User: How does this antibody Fv sit on the bacterial nucleoid-associated protein BK004_00555?

Target: MFNKLKQFKDLRSQAKTLQSALAEETVEVEKDGVTITMNGNQEITAVDVSPSLLSPEKKQQLESAIKTANTSAIEKTKRIMAKKMQSMGGLEGLGLK

Starting design: VH: EVQLQQSGAELVKPGASVKLSCTASGFTPTVPTIHWVKQRPEKGLEWIGRISILLGITKYDPKFQDKATITADTSSNTAYLQLSSLTSEDTAVYYCAGSKQQPLVYWGQGTTLTVSS VL: DIQMTQSPASLSASVGETVTITCRASGNIGNQLAWYQQKQGKSPQLLVYNANKLADGVPSRFSGSGSGTQYSLKINSLQPEDFGSYYCQHYVSTYYTFGGGTKLEIK

Predicted starting complex, target first:
């Protein structure tokens, strides 16, 4: 009973520690006048849109740039975790078993 | 309560190296990203760089990339700033600071480094 | 690579006055801006983050505003404990850059 409860507490604490560390790691991607800043938990923390995209004639360009920037930002955040797992020998280094 | 404790003042000669430390305590559940900041009176605050203690990821201001090396010891929650080839321009107070979702929320007391011949 | 231009470099004001300090970024920083206060002989302390959010324990006479490339720190009803140095800082793209600072002196 106590060993399983301690294991759940340790795992929850390790997950929170990792989430807090990943929240401090950001990537920035710029595509066609849209800049997205995303943290290691894949949360968008900032969006900047060039004023040149703020007209009806630019709607499709803006929508495409947002989609492309978001996809690229997600890919970059995955590389942060992949790099850490490689340097630490996989899930054991993150305390996940 | 979160605290950052820095190592004591240093008096060193030009051309030497020095290693300053910053130990973090009181974190639950966070392990901080530690930043180093230089302060000379005429230049104000200058960001040197940072390290994620857990992840080992570093970033530097380009002006300091050949001057400073930031490392960490995860087991002691300690970050280090090593400064090489010291000159009088390196005389300053050096702060460590901990970010929380970007802004520098936690600050150490500062370490005075004096480079004198 | 975004530079911060802070003004004025120094400012004299009397207790009870309202002062405004400004920062201009060389590019859009998307409200990723903090303000710090440093009293003489002390470590800096966070006042404002994300352009307009007060840090815990900061008196409401402090306020931040701005967007894009233009940001301001306003201090209403200046108190004796408010003199010292003030710094803006962006934290865009995992790089942190401070403004040049503003020394606030009591007249």
């Amino acid at each position: 009973m106590f060993n399983k409860l301690k294991q759940f507490k340790d795992l929850r604490s390790q997950a929170k520690t990792l989430q807090s560390a990943l929240a401090e790691e950001t990537v920035e991607v710029e595509k066609d006048g849209v800049t997205i800043t995303m943290n290691g938990n894949q949360e968008i923390t900032a969006v900047d849109v060039s004023p040149s995209l703020l007209s009806p004639e630019k709607k499709q360009q803006l929508e495409s740039a947002i989609k492309t920037a978001n996809t690229s930002a997600i890919e970059k955040t995955k590389r942060i975790m992949a790099k850490k797992m490689q340097s630490m020998g996989g899930l054991e280094g993150l305390g996940l078993k | 309560e979160v605290q950052l404790q820095q190592s004591g003042a240093e008096l060193v000669k030009p051309g030497a190296s020095v290693k300053l430390s910053c130990t973090a305590s009181g974190f639950t559940p966070t392990v901080p990203t530690i930043h180093w900041v230089k302060q000379r009176p005429e230049k104000g605050l200058e960001w040197i760089g940072r390290i994620s203690i857990l992840l080992g990821i570093t970033k530097y201001d380009p002006k300091f990339q050949d001057k400073a090396t930031i490392t960490a010891d995860t087991s002691s929650n300690t970050a280090y700033l090593q400064l090489s080839s010291l000159t009088s321009e390196d005389t300053a107070v050096y702060y460590c600071a901990g970010s929380k979702q970007q802004p520098l929320v936690y600050w150490g007391q500062g370490t005075t480094l004096t480079v004198s011949s | 690579d975004i530079q911060m231009t802070q003004s004025p470099a120094s400012l004299s004001a009397s207790v009870g006055e309202t002062v405004t300090i400004t920062c201009r970024a060389s590019g859009n920083i998307g409200n990723q801006l903090a303000w710090y206060q440093q009293k003489q002989g002390k470590s800096p302390q966070l006042l404002v983050y994300n352009a307009n959010k007060l840090a815990d324990g900061v008196p409401s006479r402090f306020s931040g505003s701005g967007s894009g490339t233009q940001y301001s720190l306003k201090i209403n009803s200046l108190q004796p404990e408010d003199f010292g140095s003030y710094y803006c800082q962006h934290y865009v793209s995992t790089y942190y850059t401070f403004g040049g600072g503003t020394k606030l002196e009591i007249k």

Model: The structures and all binding effects come from a prediction model's assessment of the interface, not from measurement. Numbering is sequential along each chain.

Heavy P29, T30, L54 and L55 lie along the target helix spanning K16 to A21, with both leucines also reaching target K84. Heavy T33, S99, Q101 and Q102 surround target E24, while heavy R50 and I57 meet target E25. The light chain touches the target's strands.

User: What do heavy T30A and R50Y do?

Model: They are predicted to be very damaging. No reliable pose emerges, but tyrosine cannot replace arginine's salt bridge to target E25, and alanine offers less surface to target S20.

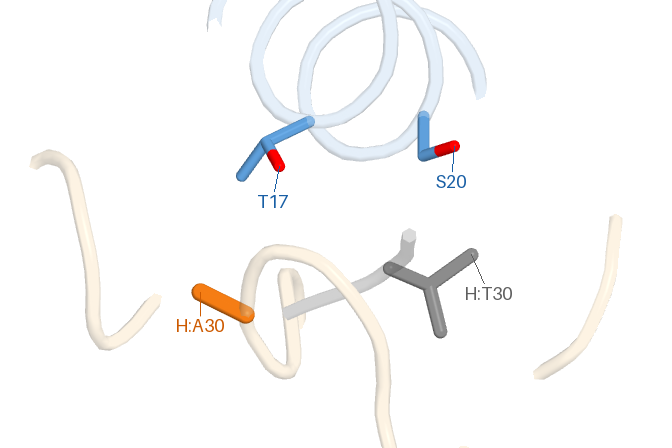
Heavy T30A is overlaid on the earlier pose, with the old side chain gray, the new one orange, and target T17 and S20 blue. Throughout, dashed lines are the polar contacts of just the one model drawn; the text counts only contacts that most of the models share.

User: And heavy P29Q with Q102Y?

Model: Predicted binding is about the same. Heavy Q29 loses packing on target K16, while heavy Y102 trades a backbone hydrogen bond to target E24 for packing on E24, T26 and T45. These may cancel out, and neither substitution is kept.

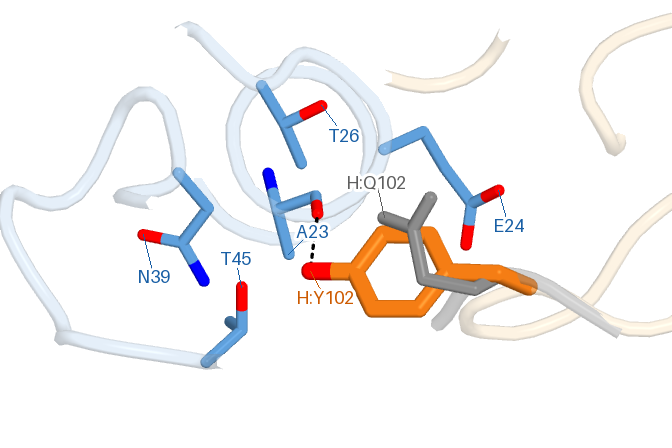
Heavy Q102Y appears with target A23, E24, T26 and T45.

User: What about heavy V31T, T33L and R50H with light Q32W?

Model: Predicted binding is far weaker, and the pose is uncertain. Histidine probably forfeits the salt bridge to target E25, while the larger heavy L33 and light W32 may crowd target E24 and A46.

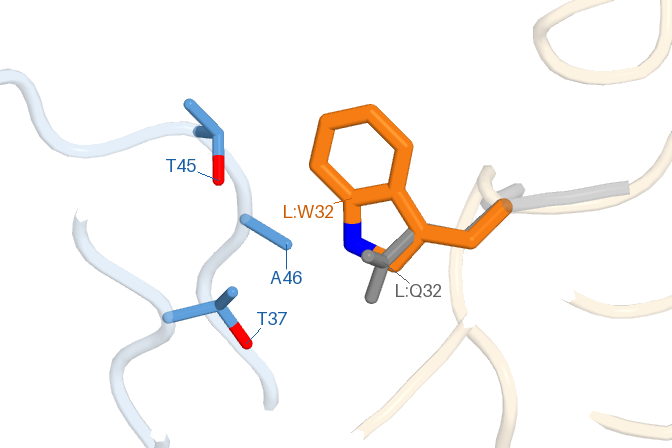
Light Q32W is overlaid near target T37, T45 and A46.

User: How do heavy T33I and L54F fare?

Model: They are predicted to destabilize the complex. Heavy T33 rests against target E24, and heavy L54 against target T17, L18 and A21. Larger side chains may fit poorly, though their placement is unresolved.

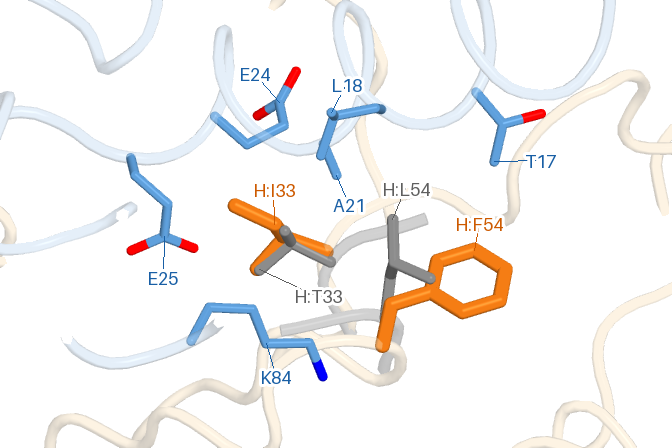
Heavy L54F and T33I are overlaid near target T17, L18, A21 and E24.

User: Heavy P29Y and R50T?

Model: This variant is predicted to bind much more weakly, with no dependable pose. It removes the proline lying against target K16, and threonine is probably too short to reach target E25, besides lacking a charge.

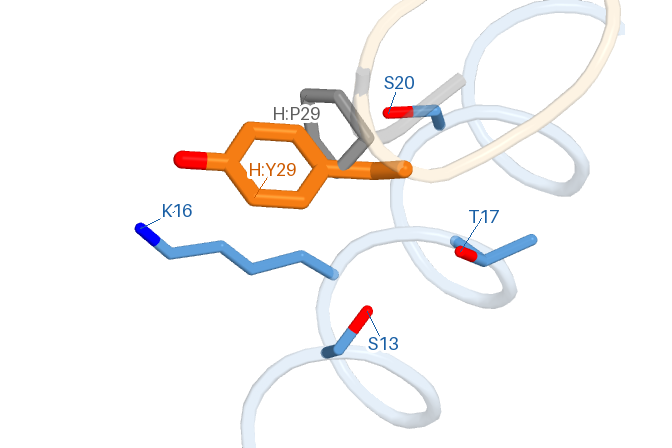
Heavy P29Y is overlaid near target K16, T17 and S20.

User: What happens with heavy S52L and L54M?

Model: The pair is far inferior by the score. Heavy S52 only grazes target A21 and E25, so leucine may push a bulky nonpolar group against that acid. Flexible methionine may also fit the helix less well, but the new contacts are unclear.

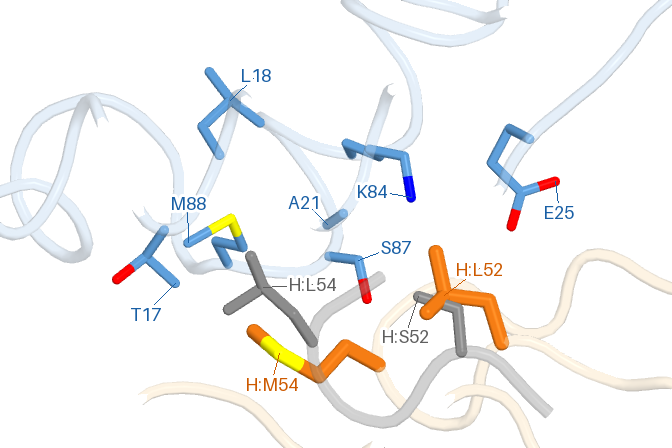
Heavy L54M and S52L appear with target L18, A21, E25 and K84.

User: And heavy T30F, V31I, T33I and L54N?

Model: They are predicted to destabilize the complex severely, leaving no trustworthy pose. Side chains grow beside target S20, T17 and E24, while polar asparagine plausibly sacrifices leucine's hydrophobic contact with the helix.

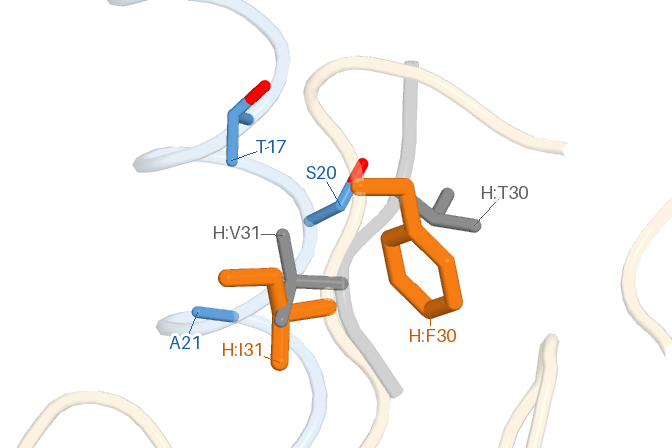
Heavy T30F and V31I are overlaid near target T17, S20 and A21.

User: Heavy P29E with I57Y?

Model: Predicted binding is much weaker. Glutamate could in principle pair with target K16, but no credible pose supports that. Tyrosine may be too large where isoleucine lies against target E25.

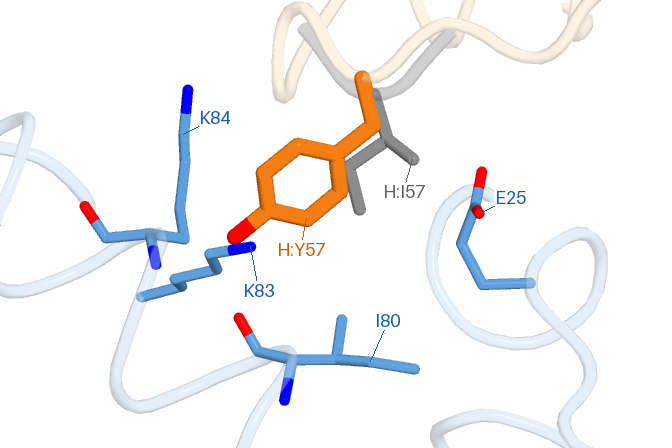
Heavy I57Y is overlaid near target E25, I80 and K84.

User: What about heavy I57N and Q101M?

Model: They are predicted to be highly damaging. Heavy Q101 bonds to target E24 through its backbone, which methionine retains, so lost isoleucine packing on target E25 is a plausible cause. The uncertain pose cannot confirm it.

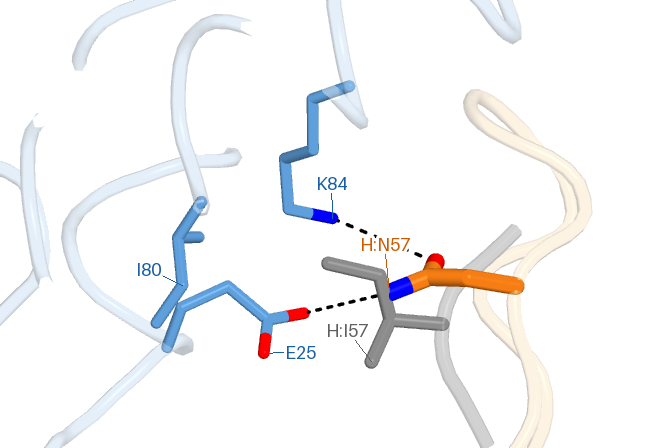
Heavy I57N appears with target E25, I80 and K84.

User: Heavy L54D and L55N?

Model: The variant is predicted to bind more weakly. Its placement is unreliable, but shorter polar side chains probably cover target L18, A21 and the hydrocarbon stem of K84 less well than the leucines.

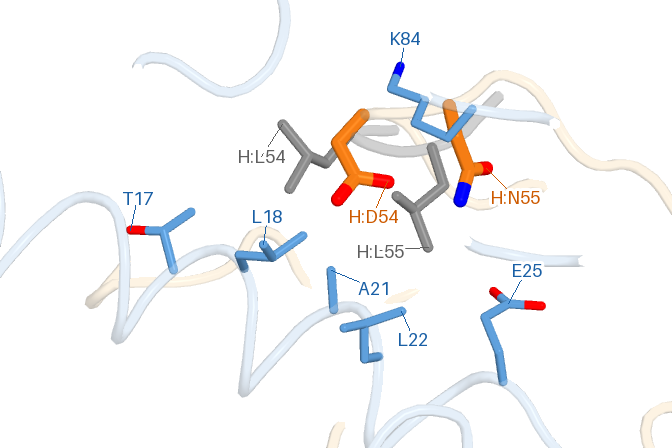
Heavy L55N and L54D are overlaid near target L18, A21 and K84.

User: How about heavy R50P, L55V, I57P and S99I?

Model: This set is far inferior by the score and has no settled pose. It removes the charge facing target E25 and the hydroxyl bonding to target E24, and the prolines may distort the binder's backbone.

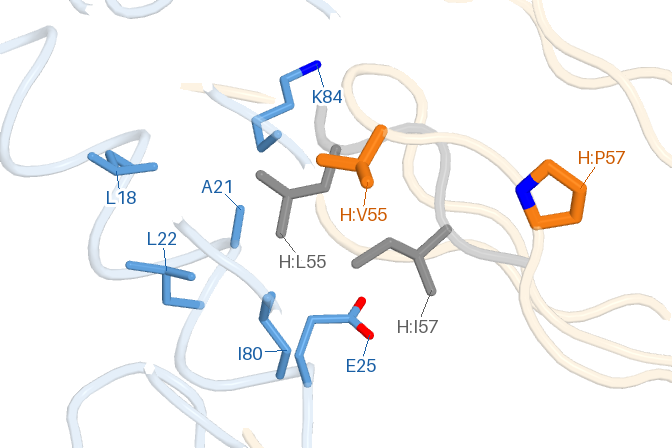
Heavy L55V and I57P are overlaid near target A21, E25 and K84.

User: And heavy S52N with light G30N?

Model: This variant is predicted to bind more tightly and becomes the best design so far. Where serine hardly reaches, heavy N52 hydrogen-bonds to target E25 and the backbone of A21, and also packs against E25. Light N30 adds glancing contact with target A46, V47 and D48, while heavy Q102 loses a backbone bond to target E24. The new hydrogen bonds may explain the gain, though neither substitution is isolated.

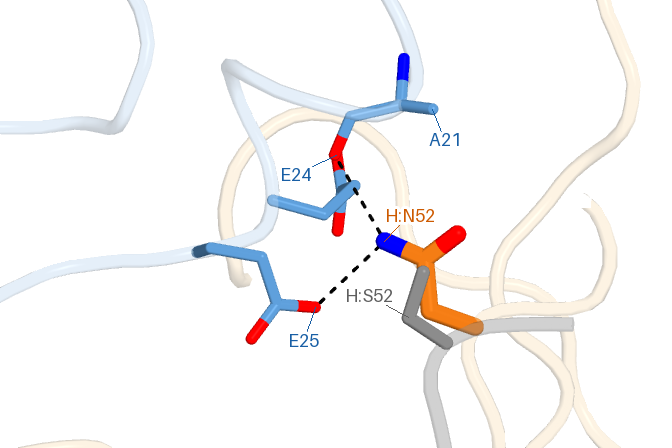
Heavy S52N appears with target A21, E24 and E25.

User: From there, what do heavy T30V, T33K, L55T and K100N do?

Model: Predicted binding is far weaker, with the pose in doubt. Despite its complementary charge, heavy K33 may be too long beside target E24, and heavy T55 offers less hydrophobic surface to target A21 and K84.

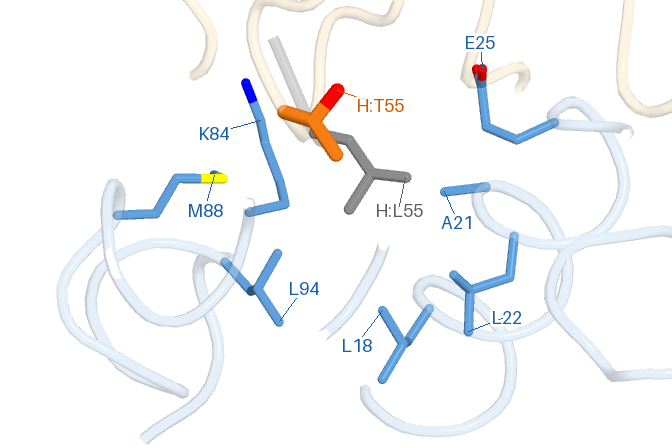
Heavy L55T is overlaid near target L18, A21 and K84.

User: Heavy I53L with light S93I?

Model: They are predicted to be tolerated, without gain, and are not kept. Light I93 exchanges serine's hydrogen bond to target E28 for packing on T26, and heavy S99 loses its bond to target E24. Heavy position 53 makes no lasting contact either way.

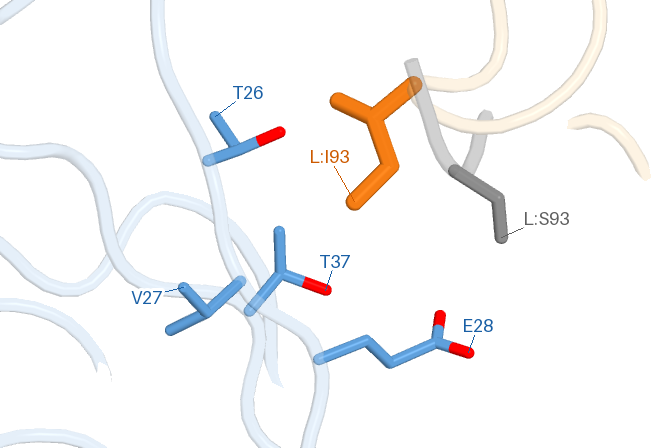
Light S93I appears with target T26, V27, E28 and T37.

User: What about heavy T28L and I53L?

Model: Predicted binding is essentially unchanged, so the best design so far stands. Neither position consistently touches the target before or after, which probably explains the indifference.

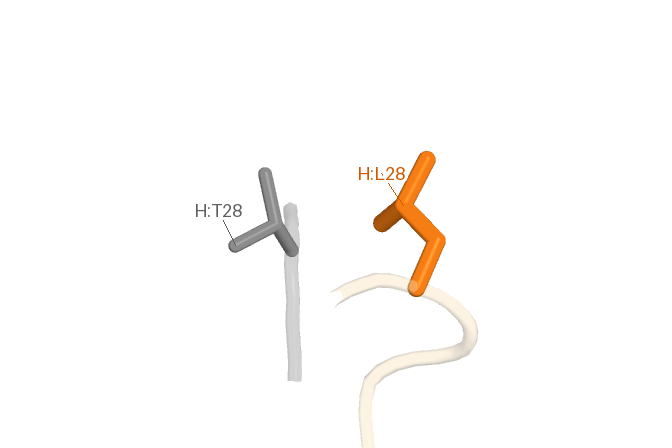
Heavy T28L is shown with the old binder laid onto the new pose and no target residue nearby.

User: And heavy P29E, T30R, L54E and L55V?

Model: They are predicted to destabilize the complex greatly. No convincing pose results, but heavy E54 would bring a charge against nonpolar target L18 and A21, and valine shortens the reach toward target K84.

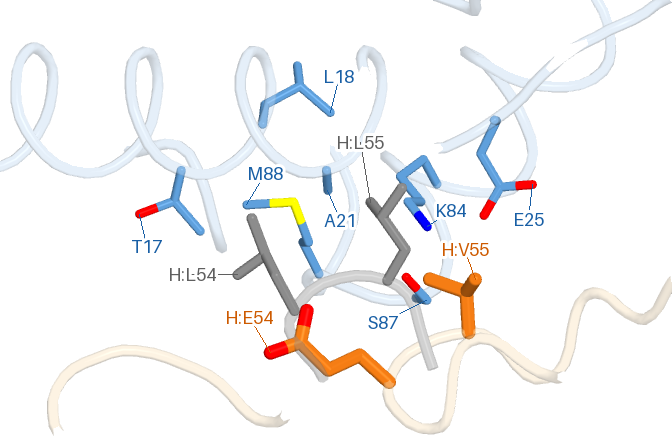
Heavy L55V and L54E appear with target L18, A21 and K84.

User: Heavy T33A with light S93I?

Model: The pair is predicted to be advantageous, and both are carried forward. Heavy A33 only brushes target E24, where threonine packs, and light I93 rests against target E28 in place of serine's hydrogen bond. Since light S93I brings no gain alongside heavy I53L, extra room around target E24 may matter more, though that is an inference.

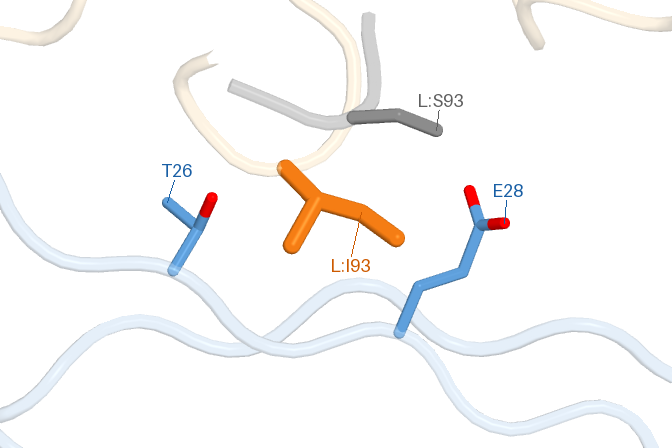
Light S93I appears with target T26 and E28.

User: What about heavy P103I with light Q32L, K53N and Y96H?

Model: Predicted binding is stronger, making this the best design so far. Light Q32 only skims target E28 and T37, whereas leucine packs against T45. Light N30 gains a hydrogen bond to the backbone of target V47, heavy Q102 swaps a bond to the backbone of target E24 for packing, and light I93 loses its packing on target E28. The other substitutions make no persistent contact, so a closer fit on the strands is plausible, but indirect effects remain possible.

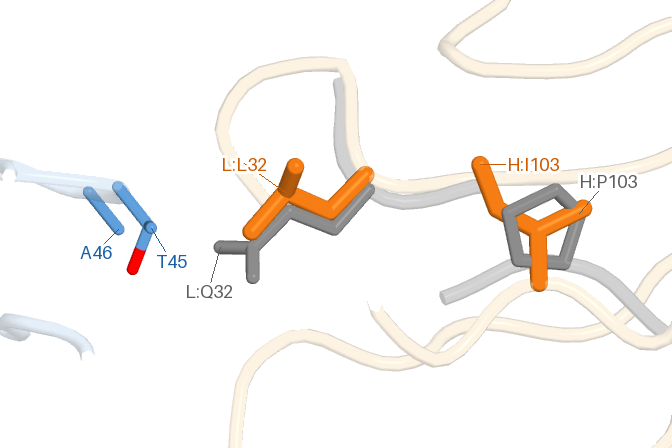
Light Q32L and heavy P103I appear with target T45 and A46, the old binder laid onto the new pose.

User: Which design is best overall?

Model: The one carrying heavy T33A, S52N and P103I with light G30N, Q32L, K53N, S93I and Y96H. It is predicted to bind far more tightly than the start, with moderate confidence in the interface.

Final design: VH: EVQLQQSGAELVKPGASVKLSCTASGFTPTVPAIHWVKQRPEKGLEWIGRINILLGITKYDPKFQDKATITADTSSNTAYLQLSSLTSEDTAVYYCAGSKQQILVYWGQGTTLTVSS VL: DIQMTQSPASLSASVGETVTITCRASGNINNLLAWYQQKQGKSPQLLVYNANNLADGVPSRFSGSGSGTQYSLKINSLQPEDFGSYYCQHYVITYHTFGGGTKLEIK

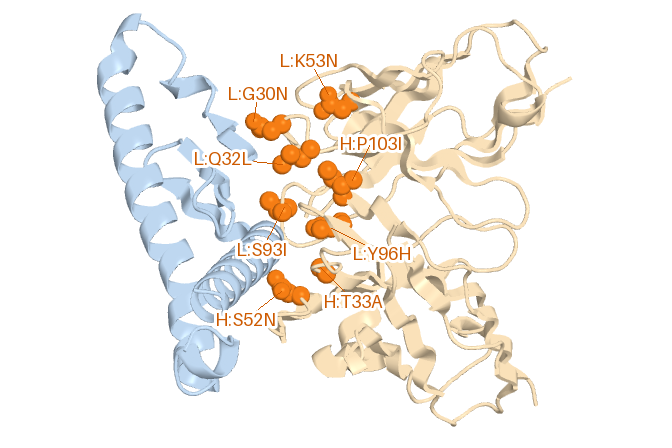
The final complex shows the target in pale blue, the binder in pale orange and the substituted side chains as orange spheres.

User: What does this target want from a binder?

Model: The predictions favor polar partners for its neighboring glutamates. Target E25 takes positive heavy R50 and the amide of heavy N52, with heavy I57 packed alongside. Target E24 takes hydrogen bonds from heavy S99 and the backbones of heavy Q101 and Q102, with heavy P32 and a small residue at heavy 33 close by. They also favor leucines at heavy 54 and 55 over target L18, A21 and K84. On the strands, light L32 meets target T45, while light N28 and N30 bond to target D48 and V47.

They disfavor replacing heavy R50, enlarging heavy 33, or exchanging heavy L54, L55 or I57, even for other hydrophobic residues. Every variant combines substitutions, so these preferences are inferred from recurring patterns.